Client: The target is a transcription elongation factor from Bacteroidota.

Target sequence: MIKNQLYKKCLDILNQQLEKYQNEIALVKEALEGENSPSEEDDGGKGEMLNELEKYARYVETTEKTKEQLKRIDVSQEHQVVANGSLVETEKNFFFITVALGKLDIDDNKNYYSISTDAPIYAHLKGKKAGDSFAFNNMNYKIVNVY

Starting binder: SILEQIFAGERPLNADAIIVVVQLTKRAMLARTGKEKREVIRQAKEEKKKFEKAGDTAAASALQLILEYVQSQ

The predicted pose of the binder on its target:
């Protein structure tokens, strides 16, 4: 099923982001363990390393939250009405209604976008069915199918 | 150094703990007045209790090191 492929792709992206940010944390911790560092606490070098640790830790936390949001969404149900966990086919592209990850690189010929119910465009998608139309940001959309 | 002791790989801090520990470490290093030091101590004790209640002994130990650092200044 295409929704299972999209779900797995979303999960893979989030896991890759977690690994990347955790690796960045490890690199900064390694720098803090360096021998007699020329950086002094008052000179800002160690302050910059602490800022880097906090930055990547916040990225890990946000990415973990997004991953947990994705796991709570049941994508196994087929939908006729646009809702969380549905896949919306328009004449232009597909919207996978789960988490905000943007364009998914899964098919060269079809454009799939992962969005959450918090996305501004979702206010126009919510509750719609095949055959419905809407406008958003000066673009017209016609819903071909909902899955 | 104290930063090495707090953040060494032997102390596996979760992301939420890293955020708290980093914020308090920065304030501990910048505290100049007795008032500033007392506020860092108050907050570190509060966060230490929170992590102890949650069973996060690694975070609690890191916060204890911050307390010892500020008190030694």

Consultant: All structures and binding outcomes here are computed predictions, not measurements.

Client: Is binding to the target diminished in the F7->S/I18->M variant?

Consultant: Yes, predicted binding is greatly diminished. In the starting design, our baseline, F7 on the binder's first helix lies against target L32, L50 and L53, while I18 on its second helix meets target I25, L53 and A57. The variant has no reliable pose. Lost hydrophobic packing is plausible, but neither mutation can be singled out.

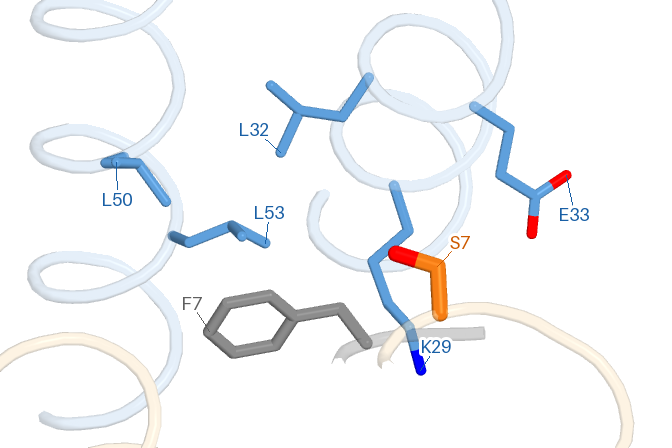
F7->S near target L32, L50 and L53, with the old side chain gray, the new one orange and target residues blue. Only one of the repeated predictions is pictured each time, with dashes for its possible hydrogen bonds; the discussion ignores those that don't recur across predictions.

Client: Could you say whether after F7->N/R11->K the binder attaches better than before?

Consultant: No, it is predicted to attach far less well, with no dependable placement. Binder R11 only grazes target K29 in the baseline, so trading F7's ring for a small polar amide is the likelier cause.

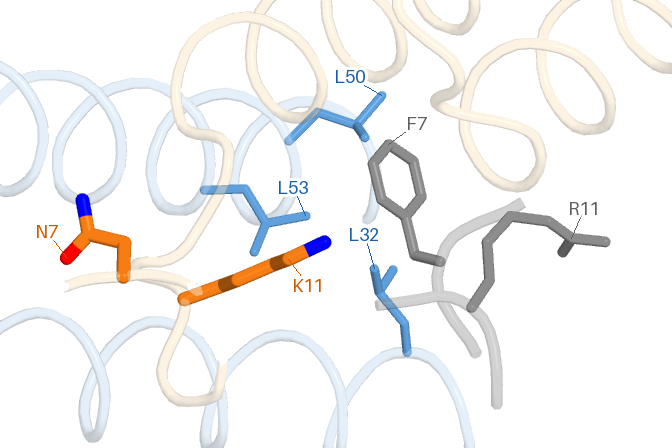
F7->N/R11->K laid onto the baseline pose, near target L32, L50 and L53.

Client: Is K26->E likely to be harmful to binding?

Consultant: Yes, it is predicted to be harmful. K26, on the binder's second helix, rests on target L50, hydrogen-bonds to N51 and forms a salt bridge with E54. The new pose is uncertain, but glutamate would presumably repel E54.

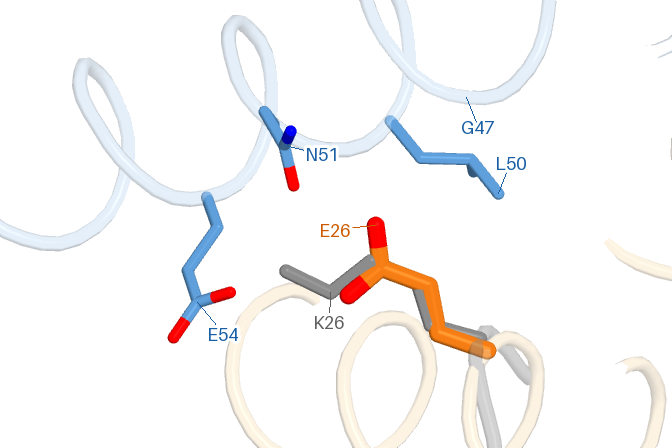
K26->E near target L50, N51 and E54.

Client: Does E4->G reduce the binder's affinity for the target?

Consultant: No, predicted affinity stays about the same, and the baseline stands. E4, on the binder's first helix, leans on target E33, whereas glycine only brushes L32 and E33. Binder L3 also leaves target L50, so both contacts seem dispensable.

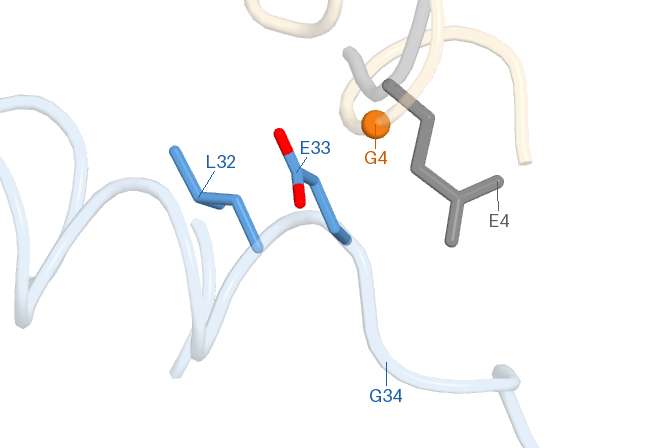
E4->G near target L32 and E33.

Client: Is binding diminished in the F7->Y/A8->N variant?

Consultant: Yes, modelled binding is diminished, and no clear pose emerges. Binder A8 hardly reaches target K29 and E33 in the baseline. Tyrosine's hydroxyl may suit the target's leucines poorly, though the asparagine could also contribute.

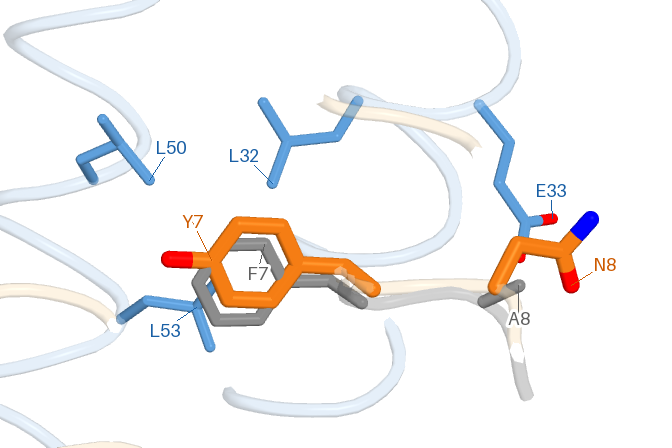
F7->Y/A8->N near target L32, E33, L50 and L53.

Client: After E4->D/A8->E, does the binder attach better?

Consultant: No, it is predicted to attach about as before, so neither mutation is kept. Binder position 4 trades packing on target E33 for a salt bridge with K46, and binder E8 takes over at E33. Binder R11 and M29 gain contacts with target K29 and D43 respectively, while binder L3 loses target L32 and L50. These changes may cancel out.

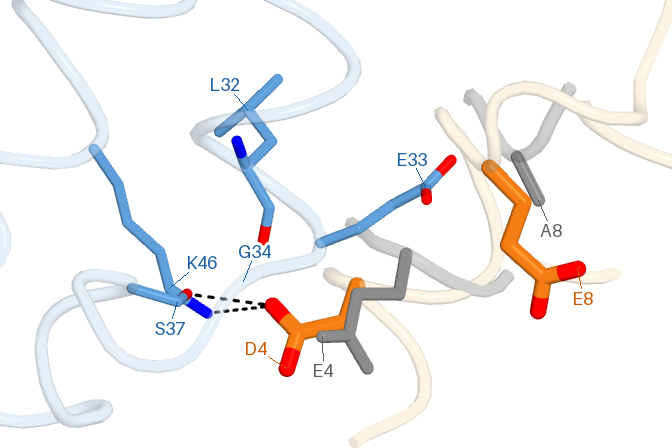
E4->D/A8->E near target L32, E33 and K46.

Client: Is E4->V/I18->V likely to harm binding?

Consultant: Yes, harm is expected, and the pose is unresolved. Since binder position 4 tolerates glycine, suspicion falls on 18, where the shorter valine may underfill the space between target I25, L53 and A57.

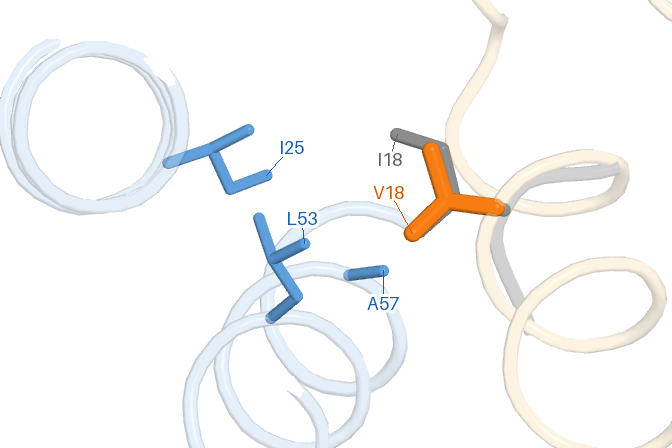
I18->V near target I25, L53 and A57.

Client: Does T25->L reduce affinity?

Consultant: No, it raises predicted affinity and becomes the baseline. Threonine at this second-helix position scarcely reaches target L50, while leucine packs against it. Covering that hydrophobic side chain apparently outweighs the contacts lost between binder E4 and target E33, and between binder V22 and target L53.

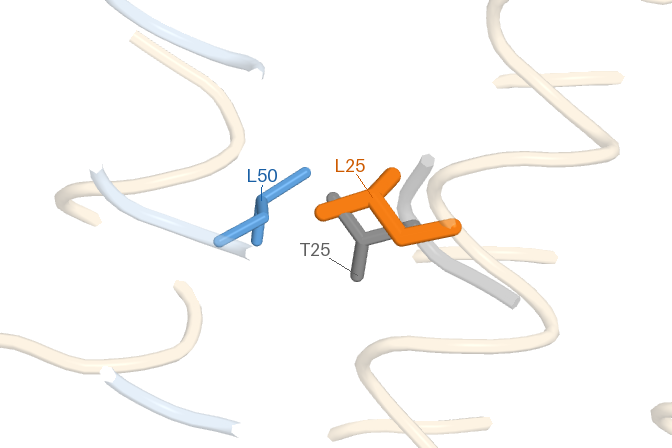
T25->L near target L50.

Client: Is binding diminished in the I18->L variant?

Consultant: Yes, sharply diminished in the prediction. Leucine meets the same target residues, I25, L53 and A57, so its own contacts don't explain the drop. Its different branching may disturb the neighbours: binder A15 swaps target A57 for E61, binder V22 swaps target E54 for L53, and binder L3 loses target L32.

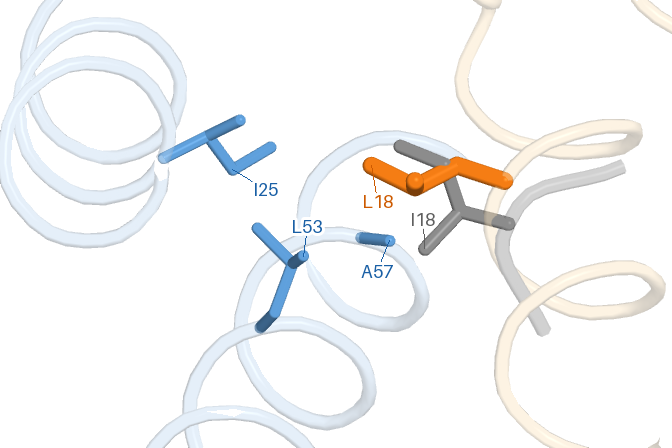
I18->L near target I25, L53 and A57.

Client: Could you say whether the binder attaches better after F7->E?

Consultant: No, it is predicted to attach far less well, without a trustworthy pose. This mutation isolates binder position 7. Replacing its ring with a carboxylate probably both removes packing and puts a charge among the target's leucines.

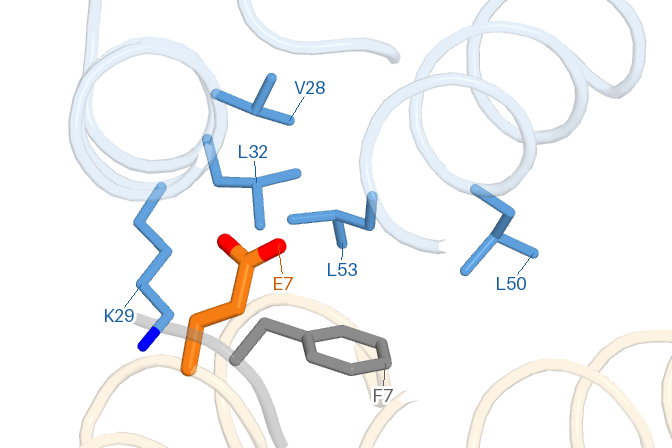
F7->E laid onto the baseline pose, near target L32, L50 and L53.

Client: Is D16->N/I19->D likely to be harmful?

Consultant: Yes, it is predicted to be very harmful, leaving no settled pose. In the baseline's second helix, D16 skims target E61, while I19 lies across target A57, R58 and E61. Aspartate at 19 would give up that nonpolar cover and bring an acid near E61, a likely cause, though not an isolated one.

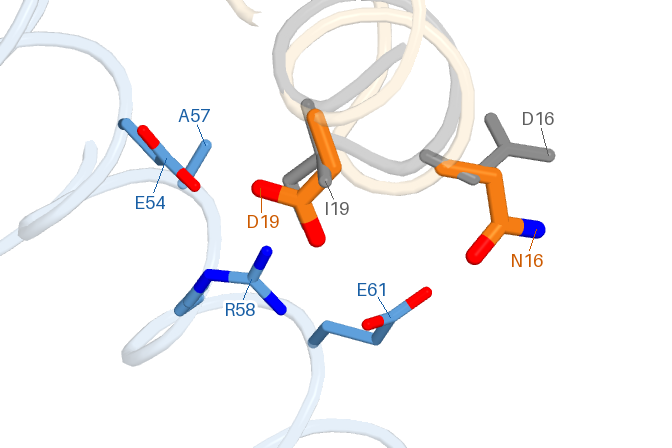
D16->N/I19->D laid onto the baseline pose, near target A57, R58 and E61.

Client: Does L3->Y/K26->R reduce affinity?

Consultant: Yes, it reduces computed affinity. Tyrosine in the first helix retains leucine's contacts with target L32, K46 and L50. Arginine keeps the bonds to target N51 and E54 but loses lysine's packing on L50. Either that loss or tyrosine's bulk could be responsible.

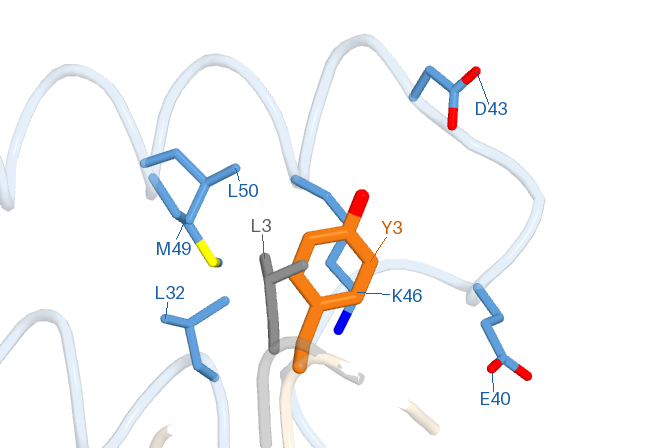
L3->Y near target L32, K46 and L50.

Client: Is binding diminished in the E4->R variant?

Consultant: No, predicted binding is enhanced, and R4 joins L25 in the baseline. Both side chains merely brush target L32 and E33, so contacts don't explain the gain. A positive charge may simply suit this glutamate-rich surface.

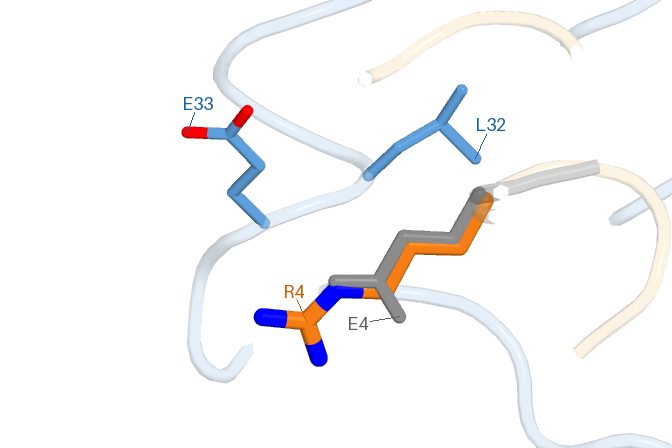
E4->R near target L32 and E33.

Client: After E10->L/D16->K, does the binder attach better than before?

Consultant: Yes, it is predicted to attach better, and both mutations enter the baseline. Binder position 10 goes from no steady contact to lightly touching target K29, L32, L50 and L53. Binder K16 settles against target E61, which aspartate only skimmed.

Binder R11 gains a backbone hydrogen bond to target K29 and a salt bridge with E33, binder F7 reaches target K46, and binder L3 loses its contacts. Removing two acids near an acidic surface may help, but the credit cannot be divided.

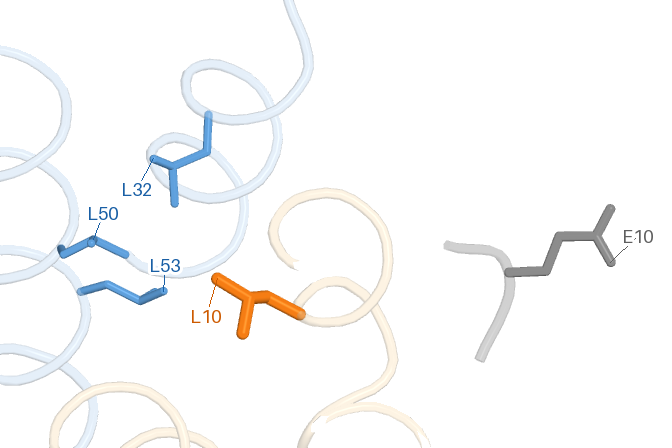
E10->L near target L32, L50 and L53, with the old binder laid onto the new pose.

Client: Is L3->Y alone likely to be harmful?

Consultant: Yes, harm is predicted. Binder L3 now has no steady contact, whereas tyrosine reaches target L32 and K46, and the pose shifts. Despite new contacts for binder R4 and F7, R11 loses both bonds to the target and F7 loses target K46. The added bulk seems to displace a better arrangement.

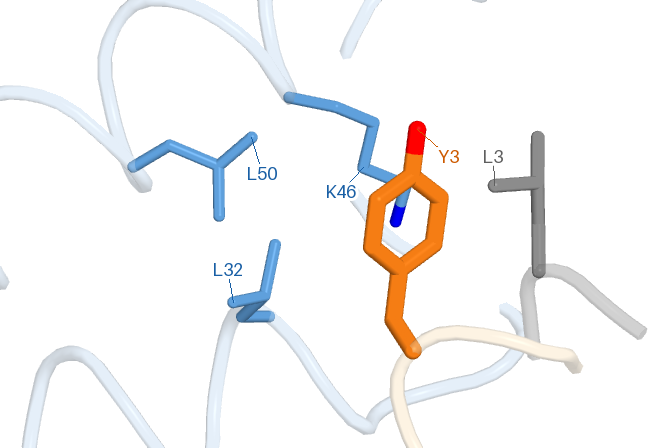
L3->Y near target L32, K46 and L50, with the old binder laid onto the new pose.

Client: Does A15->G reduce affinity?

Consultant: Yes, it reduces predicted affinity. A15, early in the binder's second helix, nestles against target A57, V60 and E61, while glycine just grazes A57. Binder F7 also loses target L50, although binder V22 gains target L53. Removing the methyl group probably costs packing and may loosen the helix.

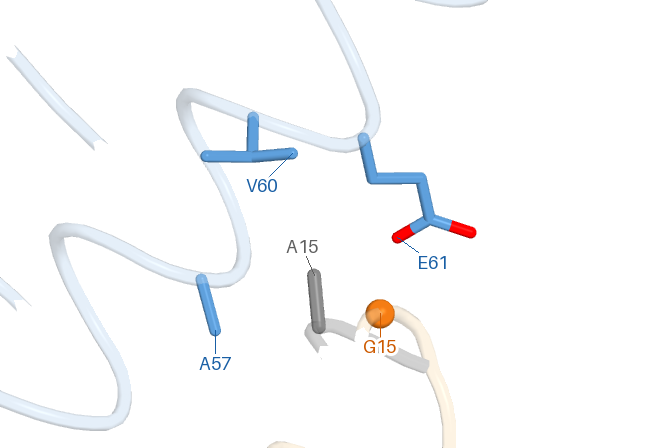
A15->G near target A57, V60 and E61.

Client: Is binding diminished in the Q23->N variant?

Consultant: No, modelled binding is essentially undiminished, though the baseline keeps Q23. The shorter amide on the second helix gives up glutamine's hydrogen bond and packing with target E54, while binder V22 gains target L53. That hydrogen bond appears nonessential.

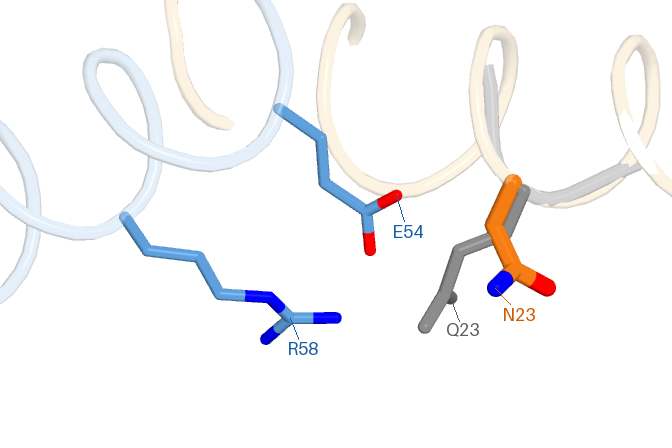
Q23->N near target E54 and R58.

Client: Could you say whether the binder attaches better after V22->M?

Consultant: No, it is predicted to attach far less well. Valine, midway along the second helix, sits on target L50. Methionine reaches L53 too, but binder Q23 loses its hydrogen bond to target E54, and binder K26 comes off target L50. The longer side chain may crowd the interface.

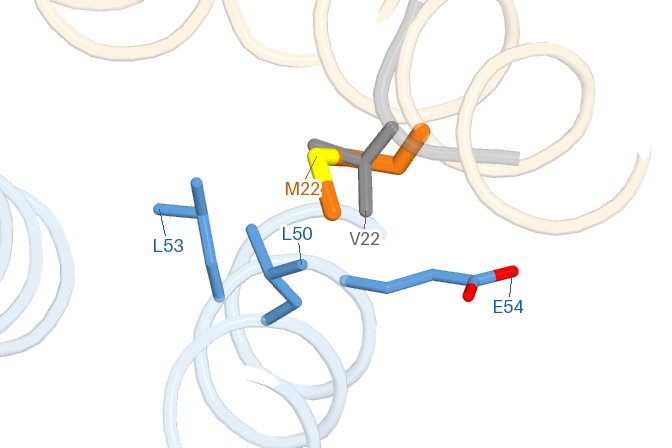
V22->M near target L50, L53 and E54.

Client: Which design is best overall?

Consultant: The one carrying E4->R/E10->L/D16->K/T25->L. It is predicted to bind far better than the start, with a confidently modelled interface.

Final binder: SILRQIFAGLRPLNAKAIIVVVQLLKRAMLARTGKEKREVIRQAKEEKKKFEKAGDTAAASALQLILEYVQSQ

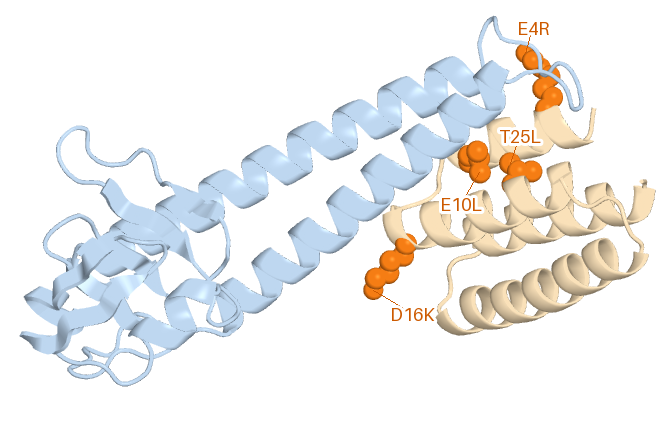
The final complex, with the target pale blue, the binder pale orange and side chains that differ from the start as orange spheres.

Client: What does this target want from a binder?

Consultant: The predictions favor closely fitted hydrophobic side chains over target L50, L53 and A57. On the binder, that means phenylalanine at 7, alanine at 15, isoleucine at 18 and probably 19, valine at 22 and leucine at 25.

Around that core they favor positive charge: binder K26 pairing with target E54, binder R11 with target E33, and arginine at 4. Lysine at 16 and leucine at 10 are supported only as a pair. Binder position 23 tolerates a shorter amide.

They disfavor acids at binder positions 7, 26 and probably 19, glycine at 15, tyrosine at 3 and methionine at 22. Shape seems to matter as much as hydrophobicity, since even leucine at 18 carries a large predicted cost.